The target is a DUF3662 domain-containing protein from an unclassified Streptomyces. Its site combines several strand residues with a short hydrophobic loop segment and an arginine-rich loop toward the C-terminus.

Target sequence: MRLLRDVEALMERWSNPLWARVLPAPHREAEVIRALRRHCDEKALIVTRGRTVVPNVFAVVLPRQAHRQLLPYQAQVQRHLAVQVRRHAAENAYTFVGAVEVSLRAAGAARAPRFTVQSRIAPYRRPPSSPTRRTQGRVRM

The starting design is a 63-residue minibinder: MNFKIVSQDDDTALAEAAGYLLMFYKDEDGRWVRAEPAKLTDNPPDYEIEDRYYEVIAEYLNA

A model of the two together, with the target as the first chain:
């Protein structure tokens, strides 16, 4: 299936012009991707059975102006970055214990125009099993 | 029962016991509950892990 490659090509076309508007330097997207990859490597946790667990939830913390300008395209950018994290893990045989998510967030205060990366290891959560309308669903007795 | 916590933050925890990696999160009520197993990686199948390991560690986290 070539759907993943088609999605990546579309996201690169959409995200490259956006990065040029919000971050200085011609390698802005590459710098973010490189930082995510480095963050995976730095936070890797060697666990039992020879597995290497890495964070699966990331936040790219941007200057407030940059975040605001990316907000209309947030979902597309976030998906593209998640694909890059998954590719890096596949290249290194890293293990995720939960869904891979990358989010864009605004920094709390105006600062120098650099981004930072935060991450955590977050396992899959069980879906809520409780129905919202139990009395409407099934009545026994 | 022998286990160790290998990673923990405010609402997630990872533990090792008997060669297994066991995963927990804090639900909306603030209780530690077992997480769904990771099915897209090379982890062992969840059916090979006795529920007792999850129960003992969850009791520890909720203590």
């Amino acid at each position: 299936m070539r759907l993943l490659r088609d999605v990546e090509a579309l996201m690169e076309r959409w995200s490259n012009p956006l990065w040029a508007r919000v971050l200085p330097a011609p390698h802005r997207e590459a710098e973010v991707i490189r930082a995510l990859r480095r963050h995976c490597d730095e936070k890797a946790l060697i666990v039992t059975r020879g597995r290497t667990v890495v964070p699966n939830v990331f936040a790219v913390v941007l200057p407030r102006q940059a975040h605001r300008q990316l907000l209309p395209y947030q979902a597309q950018v976030q998906r593209h970055l998640a694909v890059q994290v998954r590719r890096h893990a596949a290249e290194n045989a890293y293990t995720f214990v939960g869904a891979v998510e990358v989010s864009l967030r605004a920094a709390g205060a105006a600062r120098a125009p650099r981004f930072t990366v935060q991450s955590r290891i977050a396992p899959y959560r069980r879906p809520p099993s409780s129905p919202t309308r139990r009395t409407q669903g099934r009545v026994r007795m | 029962m022998n286990f160790k916590i290998v990673s923990q933050d405010d609402d997630t925890a990872l533990a090792e016991a008997a060669g297994y990696l066991l995963m927990f999160y804090k639900d909306e009520d603030g209780r530690w509950v077992r997480a769904e197993p990771a099915k897209l990686t090379d982890n062992p199948p969840d059916y090979e892990i006795e529920d007792r390991y999850y129960e003992v560690i969850a009791e520890y986290l909720n203590a």

All structures and effects on binding described here are computed, so they are plausible estimates and not measurements. The binder's strands and adjoining loops lie across target Val47, Val97 and the stretch from Arg120 to Arg126. Each candidate is made from the current lead and compared with it, beginning with the starting design.

R34M replaces an arginine on the binder's fourth strand that rests against target Arg126, one positive charge beside another. The mutation is likely a wash, and it is not kept. Met34 still touches Arg126, which suggests that the like charges cost little to begin with.

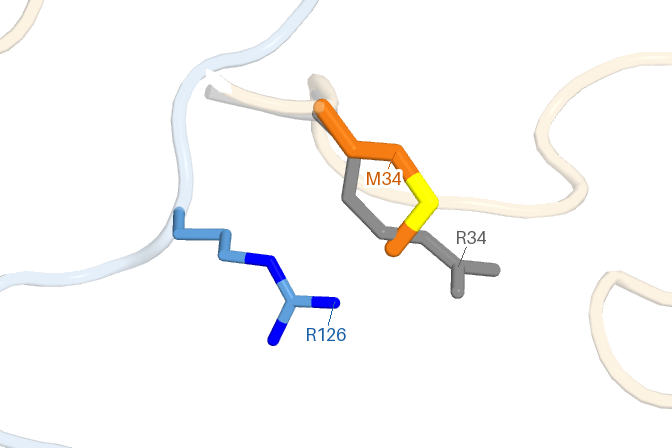
R34M beside target Arg126, with the old side chain in gray, the new one in orange and the target in blue. Only one of the repeated predictions is pictured each time, with dashes for its possible hydrogen bonds; the discussion ignores those that don't recur across predictions.

L40W+P44Q alters two binder loop residues: Leu40 has no steady partner, while Pro44 lies against target Arg49. With this pair, predicted binding gets worse. The candidate has no reliably modelled placement, so its contacts cannot be read. Either the bulk of tryptophan or the loss of proline's rigidity could unsettle the loop.

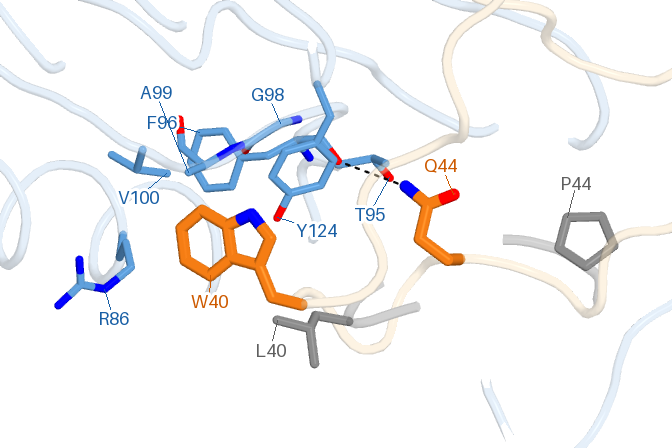
L40W+P44Q, shown with target residues including Arg86, Thr95, Phe96 and Tyr124.

Y25T+E36S shortens two residues facing the arginine-rich loop. Binder Tyr25 lies along target Arg125 and hydrogen-bonds to the backbone of Arg126, while binder Glu36 touches target Tyr124 and pairs with it backbone to backbone. The candidate is predicted to underperform the current lead by a wide margin. No dependable arrangement emerges. The shorter side chains may leave this loop poorly supported, though their effects cannot be separated.

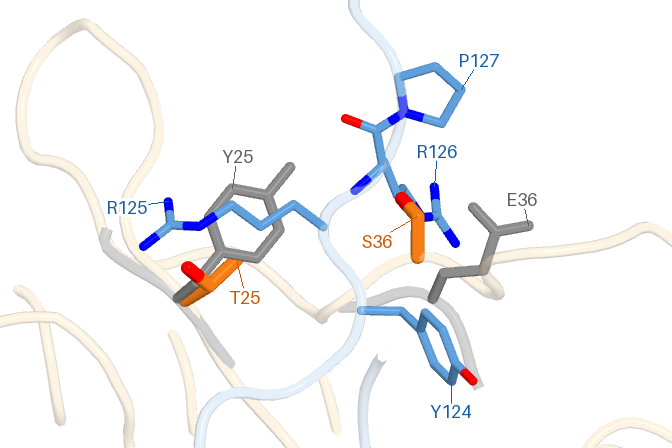
Y25T+E36S laid onto the current lead's pose, with target Tyr124 through Pro127.

E16V+Y25V puts valines on the binder's second and third strands. Glu16 touches target Val47 and Thr48 and hydrogen-bonds to the Thr48 backbone, and Tyr25 supports target Arg125. Binding is expected to worsen. The binder's position becomes uncertain, possibly because valine can supply neither the side-chain hydrogen bonding nor the broad face of a ring.

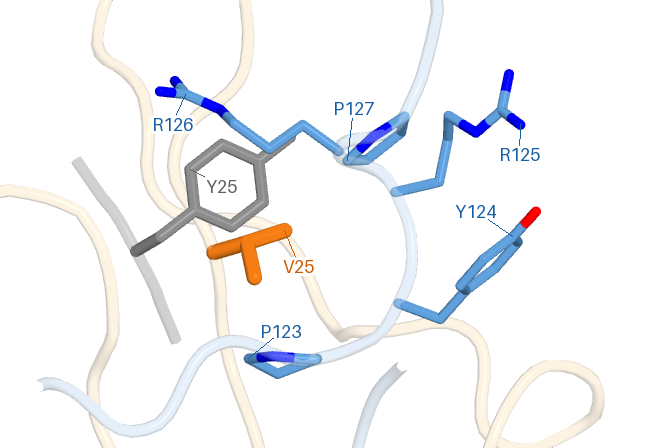
Y25V with the target loop from Pro123 to Pro127.

E16A+Y20I trims the glutamate that reaches target Thr48 and replaces binder Tyr20, which only grazes target Thr48 and Arg49. Against the current lead, the computed outcome is negative for binding. The complex is too uncertain to show new contacts. Losing the Glu16 interactions is one plausible cause, but Tyr20 could also matter to the binder's own sheet.

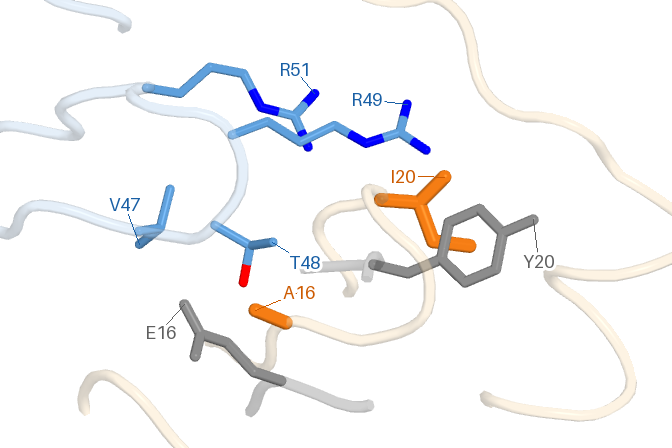
E16A+Y20I near target Val47, Thr48, Arg49 and Arg51.

D9L removes a binder loop aspartate that forms a salt bridge with target Arg120. Of the two designs, the better predicted binder is the current lead, by far. The candidate finds no convincing position on the target. Since the mutation stands alone, Asp9 appears important in this design, whether for pairing charges or for shaping its turn.

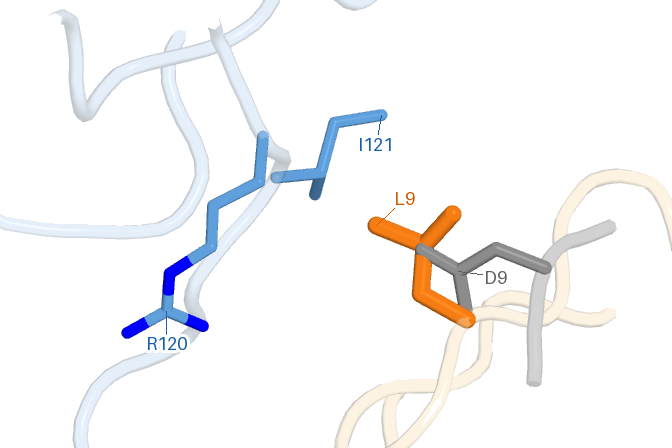
D9L beside target Arg120 and Ile121.

E16V+R34K changes the binder's contact with target Val47 and Thr48 and swaps one positive residue for another next to target Arg126. The pair is likely a setback. Neither new side chain can be placed with confidence. Position 34 tolerates methionine, so suspicion leans toward the loss of Glu16, although lysine is not tested alone.

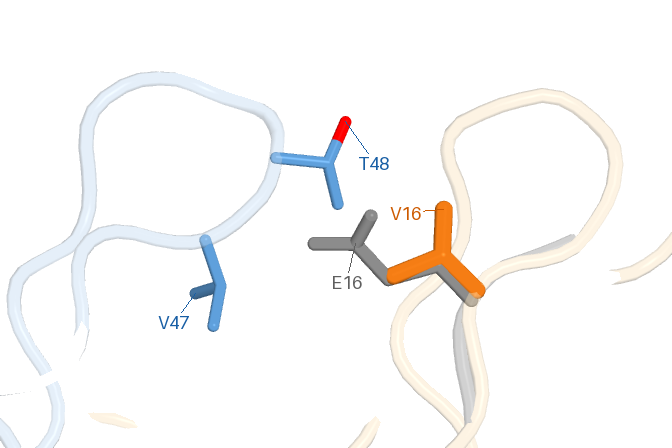
E16V overlaid on the current lead's pose, with target Val47 and Thr48.

E36Y places an aromatic ring at the binder loop position that pairs with target Tyr124. Here, modelled binding gets worse, and no trustworthy complex results. Tyrosine could in principle keep the backbone hydrogen bond, so the side chain is the likelier issue: an acid probably suits the neighboring target arginines better than a bulky neutral ring.

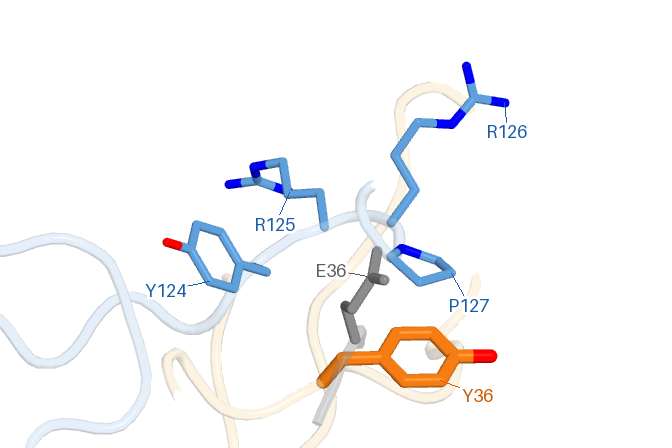
E36Y with target Tyr124, Arg125, Arg126 and Pro127.

Y25E puts an acid where the binder's tyrosine meets target Arg125 and the Arg126 backbone. In the prediction, it falls short of the current lead. Its docking is unresolved, but the result suggests that opposite charge is no substitute for a flat ring on which arginine can rest.

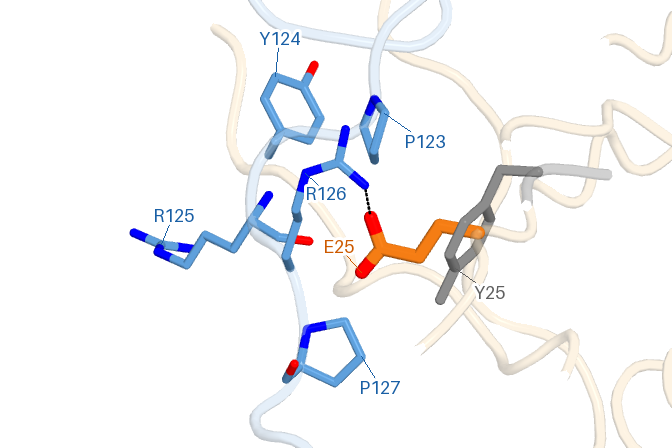
Y25E alongside target Pro123 through Pro127.

E16V+T41G replaces the glutamate bonded to target Thr48, along with binder Thr41, a loop residue with no lasting target contact. Predicted binding worsens. Again the binder has no clear placement. The missing hydrogen bond may be responsible, and glycine may also loosen the loop.

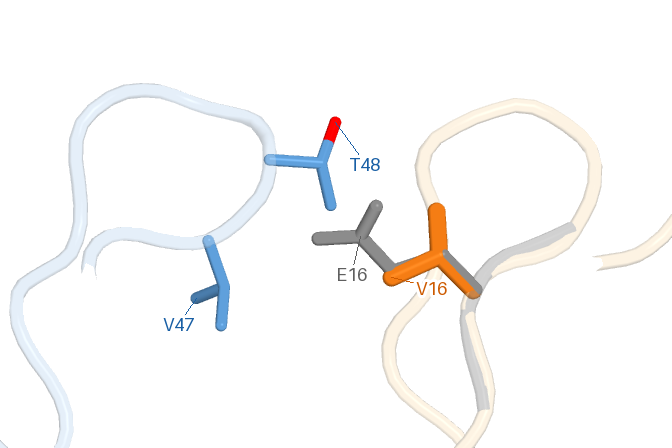
E16V superimposed on the current lead's pose near target Val47 and Thr48.

D11A+M23G cuts back binder Asp11, which forms salt bridges with target Arg120 and Arg125, and binder Met23, which sits against target Val97 and Pro123. The computed effect on binding is strongly negative, and the starting design remains the current lead. With no credible geometry to inspect, lost charge pairing, lost hydrophobic contact and a third strand weakened by glycine are all possible causes.

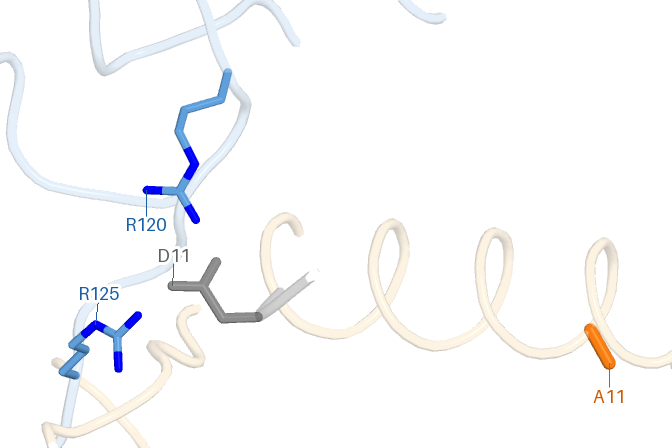
D11A laid onto the current lead's pose, with target Arg120 and Arg125.

A38I enlarges a binder loop alanine that touches target Val97. Between the current lead and this candidate, the candidate is expected to bind better, and A38I is carried forward. Ile38 keeps Val97 and also reaches target Tyr124, so the larger hydrophobic side chain probably fills space that alanine leaves open. The gain comes even though binder Asp11 loses its salt bridge to target Arg125.

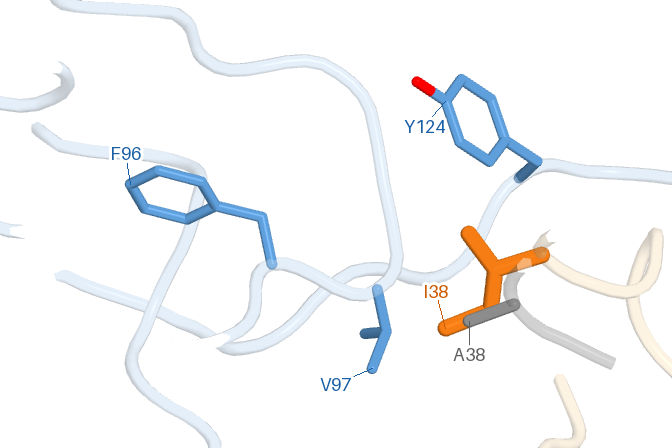
A38I among target Phe96, Val97 and Tyr124.

S7H+E16V changes the binder's first and second strands. Ser7 only brushes target Leu45 and Ile121, while Glu16 touches target Thr48 and hydrogen-bonds to its backbone. The pair is likely a large improvement, and the candidate becomes the current lead. His7 now presses against Leu45 and Ile121, Val16 meets target Val47, and the binder shifts. Binder Thr12 gains packing against target Ile121, and binder Leu40 against target Thr48. In exchange, the binder gives up the Asp9 salt bridge to target Arg120, the Lys26 backbone hydrogen bond to target Arg125 and the Ile38 contact with target Tyr124.

Better hydrophobic packing seems to outweigh those losses. E16V also appears in three candidates that fare worse, so its value may depend on His7 or Ile38, or His7 may supply the gain. No candidate separates these possibilities.

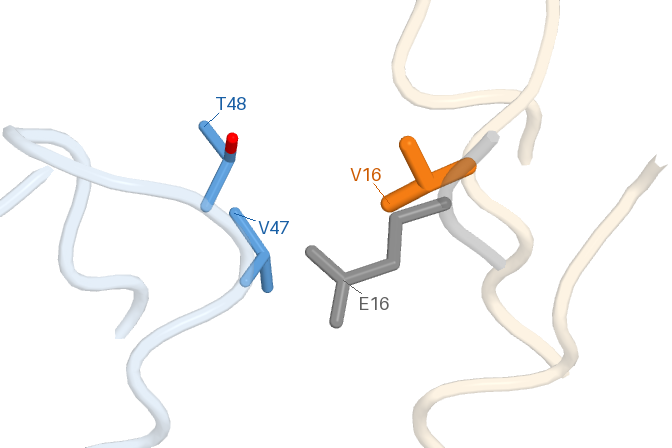
E16V facing target Val47 and Thr48.

M23P+E50Q replaces the binder methionine lying on target Val97 and Pro123 and neutralizes binder Glu50, a helix residue with no regular target partner. The candidate is predicted to outperform the current lead, and both mutations are kept. Pro23 touches only target Pro123, and Gln50 still makes no steady contact, so the contacts do not explain the gain. Proline may hold the backbone in a useful shape, but neither mutation can be credited alone.

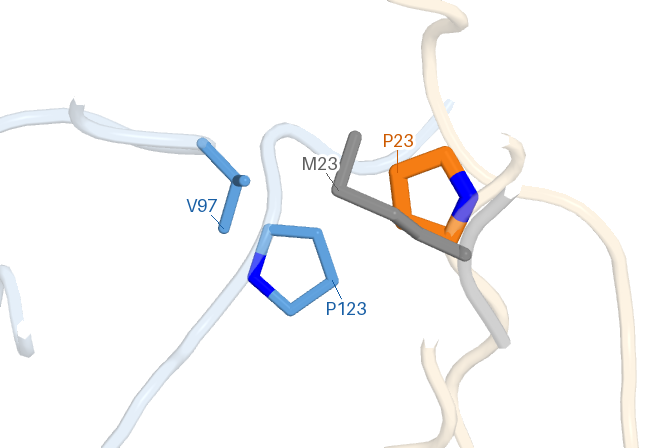
M23P with target Val97 and Pro123.

L14F enlarges a leucine on the binder's second strand that rests on target Ile121. Modelled binding worsens sharply, so Leu14 stays. Phe14 reaches target Val47, Val53 and Val97 as well as Ile121, but the binder moves: its His7 and Thr12 no longer pack against Ile121, and its Val16 leaves Val47. The ring appears to act as a wedge, gaining contacts at its neighbors' expense.

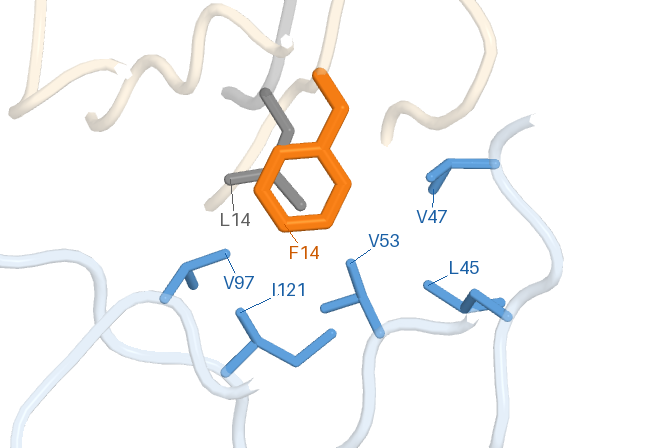
L14F among target Leu45, Val47, Val53, Val97 and Ile121.

F24V shrinks a residue on the binder's third strand that makes only glancing contact with target Pro123. Compared with the current lead, the computed result is unfavorable for binding, and the mutation is dropped. Val24 skims Pro123 much as before, yet binder Val16 loses target Val47. The effect is probably indirect, with Phe24 supporting the fold that presents the interface.

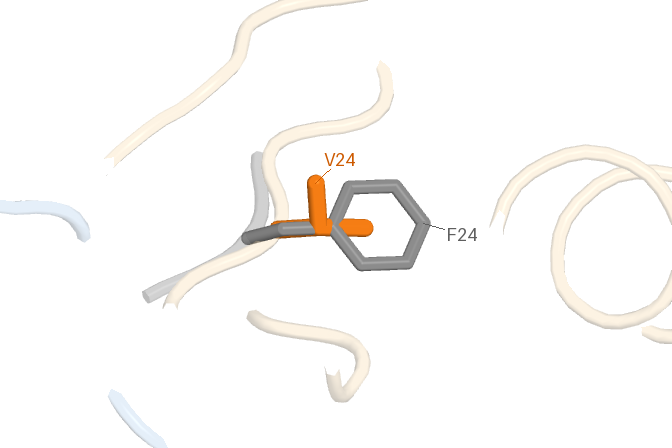
F24V in the binder, with no target residue close enough to be drawn.

The best design overall carries S7H+E16V+M23P+A38I+E50Q. Its interface is confidently modelled, and it is predicted to bind far better than the starting design.

Final sequence: MNFKIVHQDDDTALAVAAGYLLPFYKDEDGRWVRAEPIKLTDNPPDYEIQDRYYEVIAEYLNA

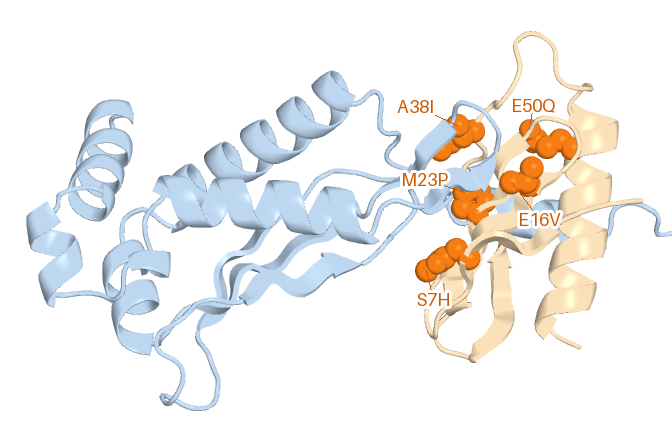
The whole final complex, with the target in pale blue, the binder in pale orange and the side chains that differ from the start as orange spheres.

The predictions favor a binder that covers the target's hydrophobic residues with closely fitting, moderately sized side chains. Binder His7 lies on target Leu45 and Ile121, binder Leu14 on Ile121, and binder Val6, Val16 and Leu21 around target Val47. Position 38 does better with isoleucine than alanine against target Val97, the only gain traced to a single mutation. Binder Pro23 and Ala35 cover target Pro123, while binder Leu40 meets target Thr48 and Arg51. His7 with Val16, and Pro23 with Gln50, are supported only as pairs.

Along the arginine-rich loop, the favored design hydrogen-bonds to the target backbone, through binder Thr12 at target Ile121 and binder Glu36 at target Tyr124. The predictions prefer tyrosine at binder position 25, against target Arg125, and glutamate at 36, which forms a salt bridge with target Arg126 in the best design. Binder Asp9 is worth keeping, although its salt bridge does not survive the shift in pose. They argue against an aromatic ring at binder position 14 or 36, against trading Tyr25 for an acid simply because arginines are near, and against shrinking Phe24, however little of the target it touches.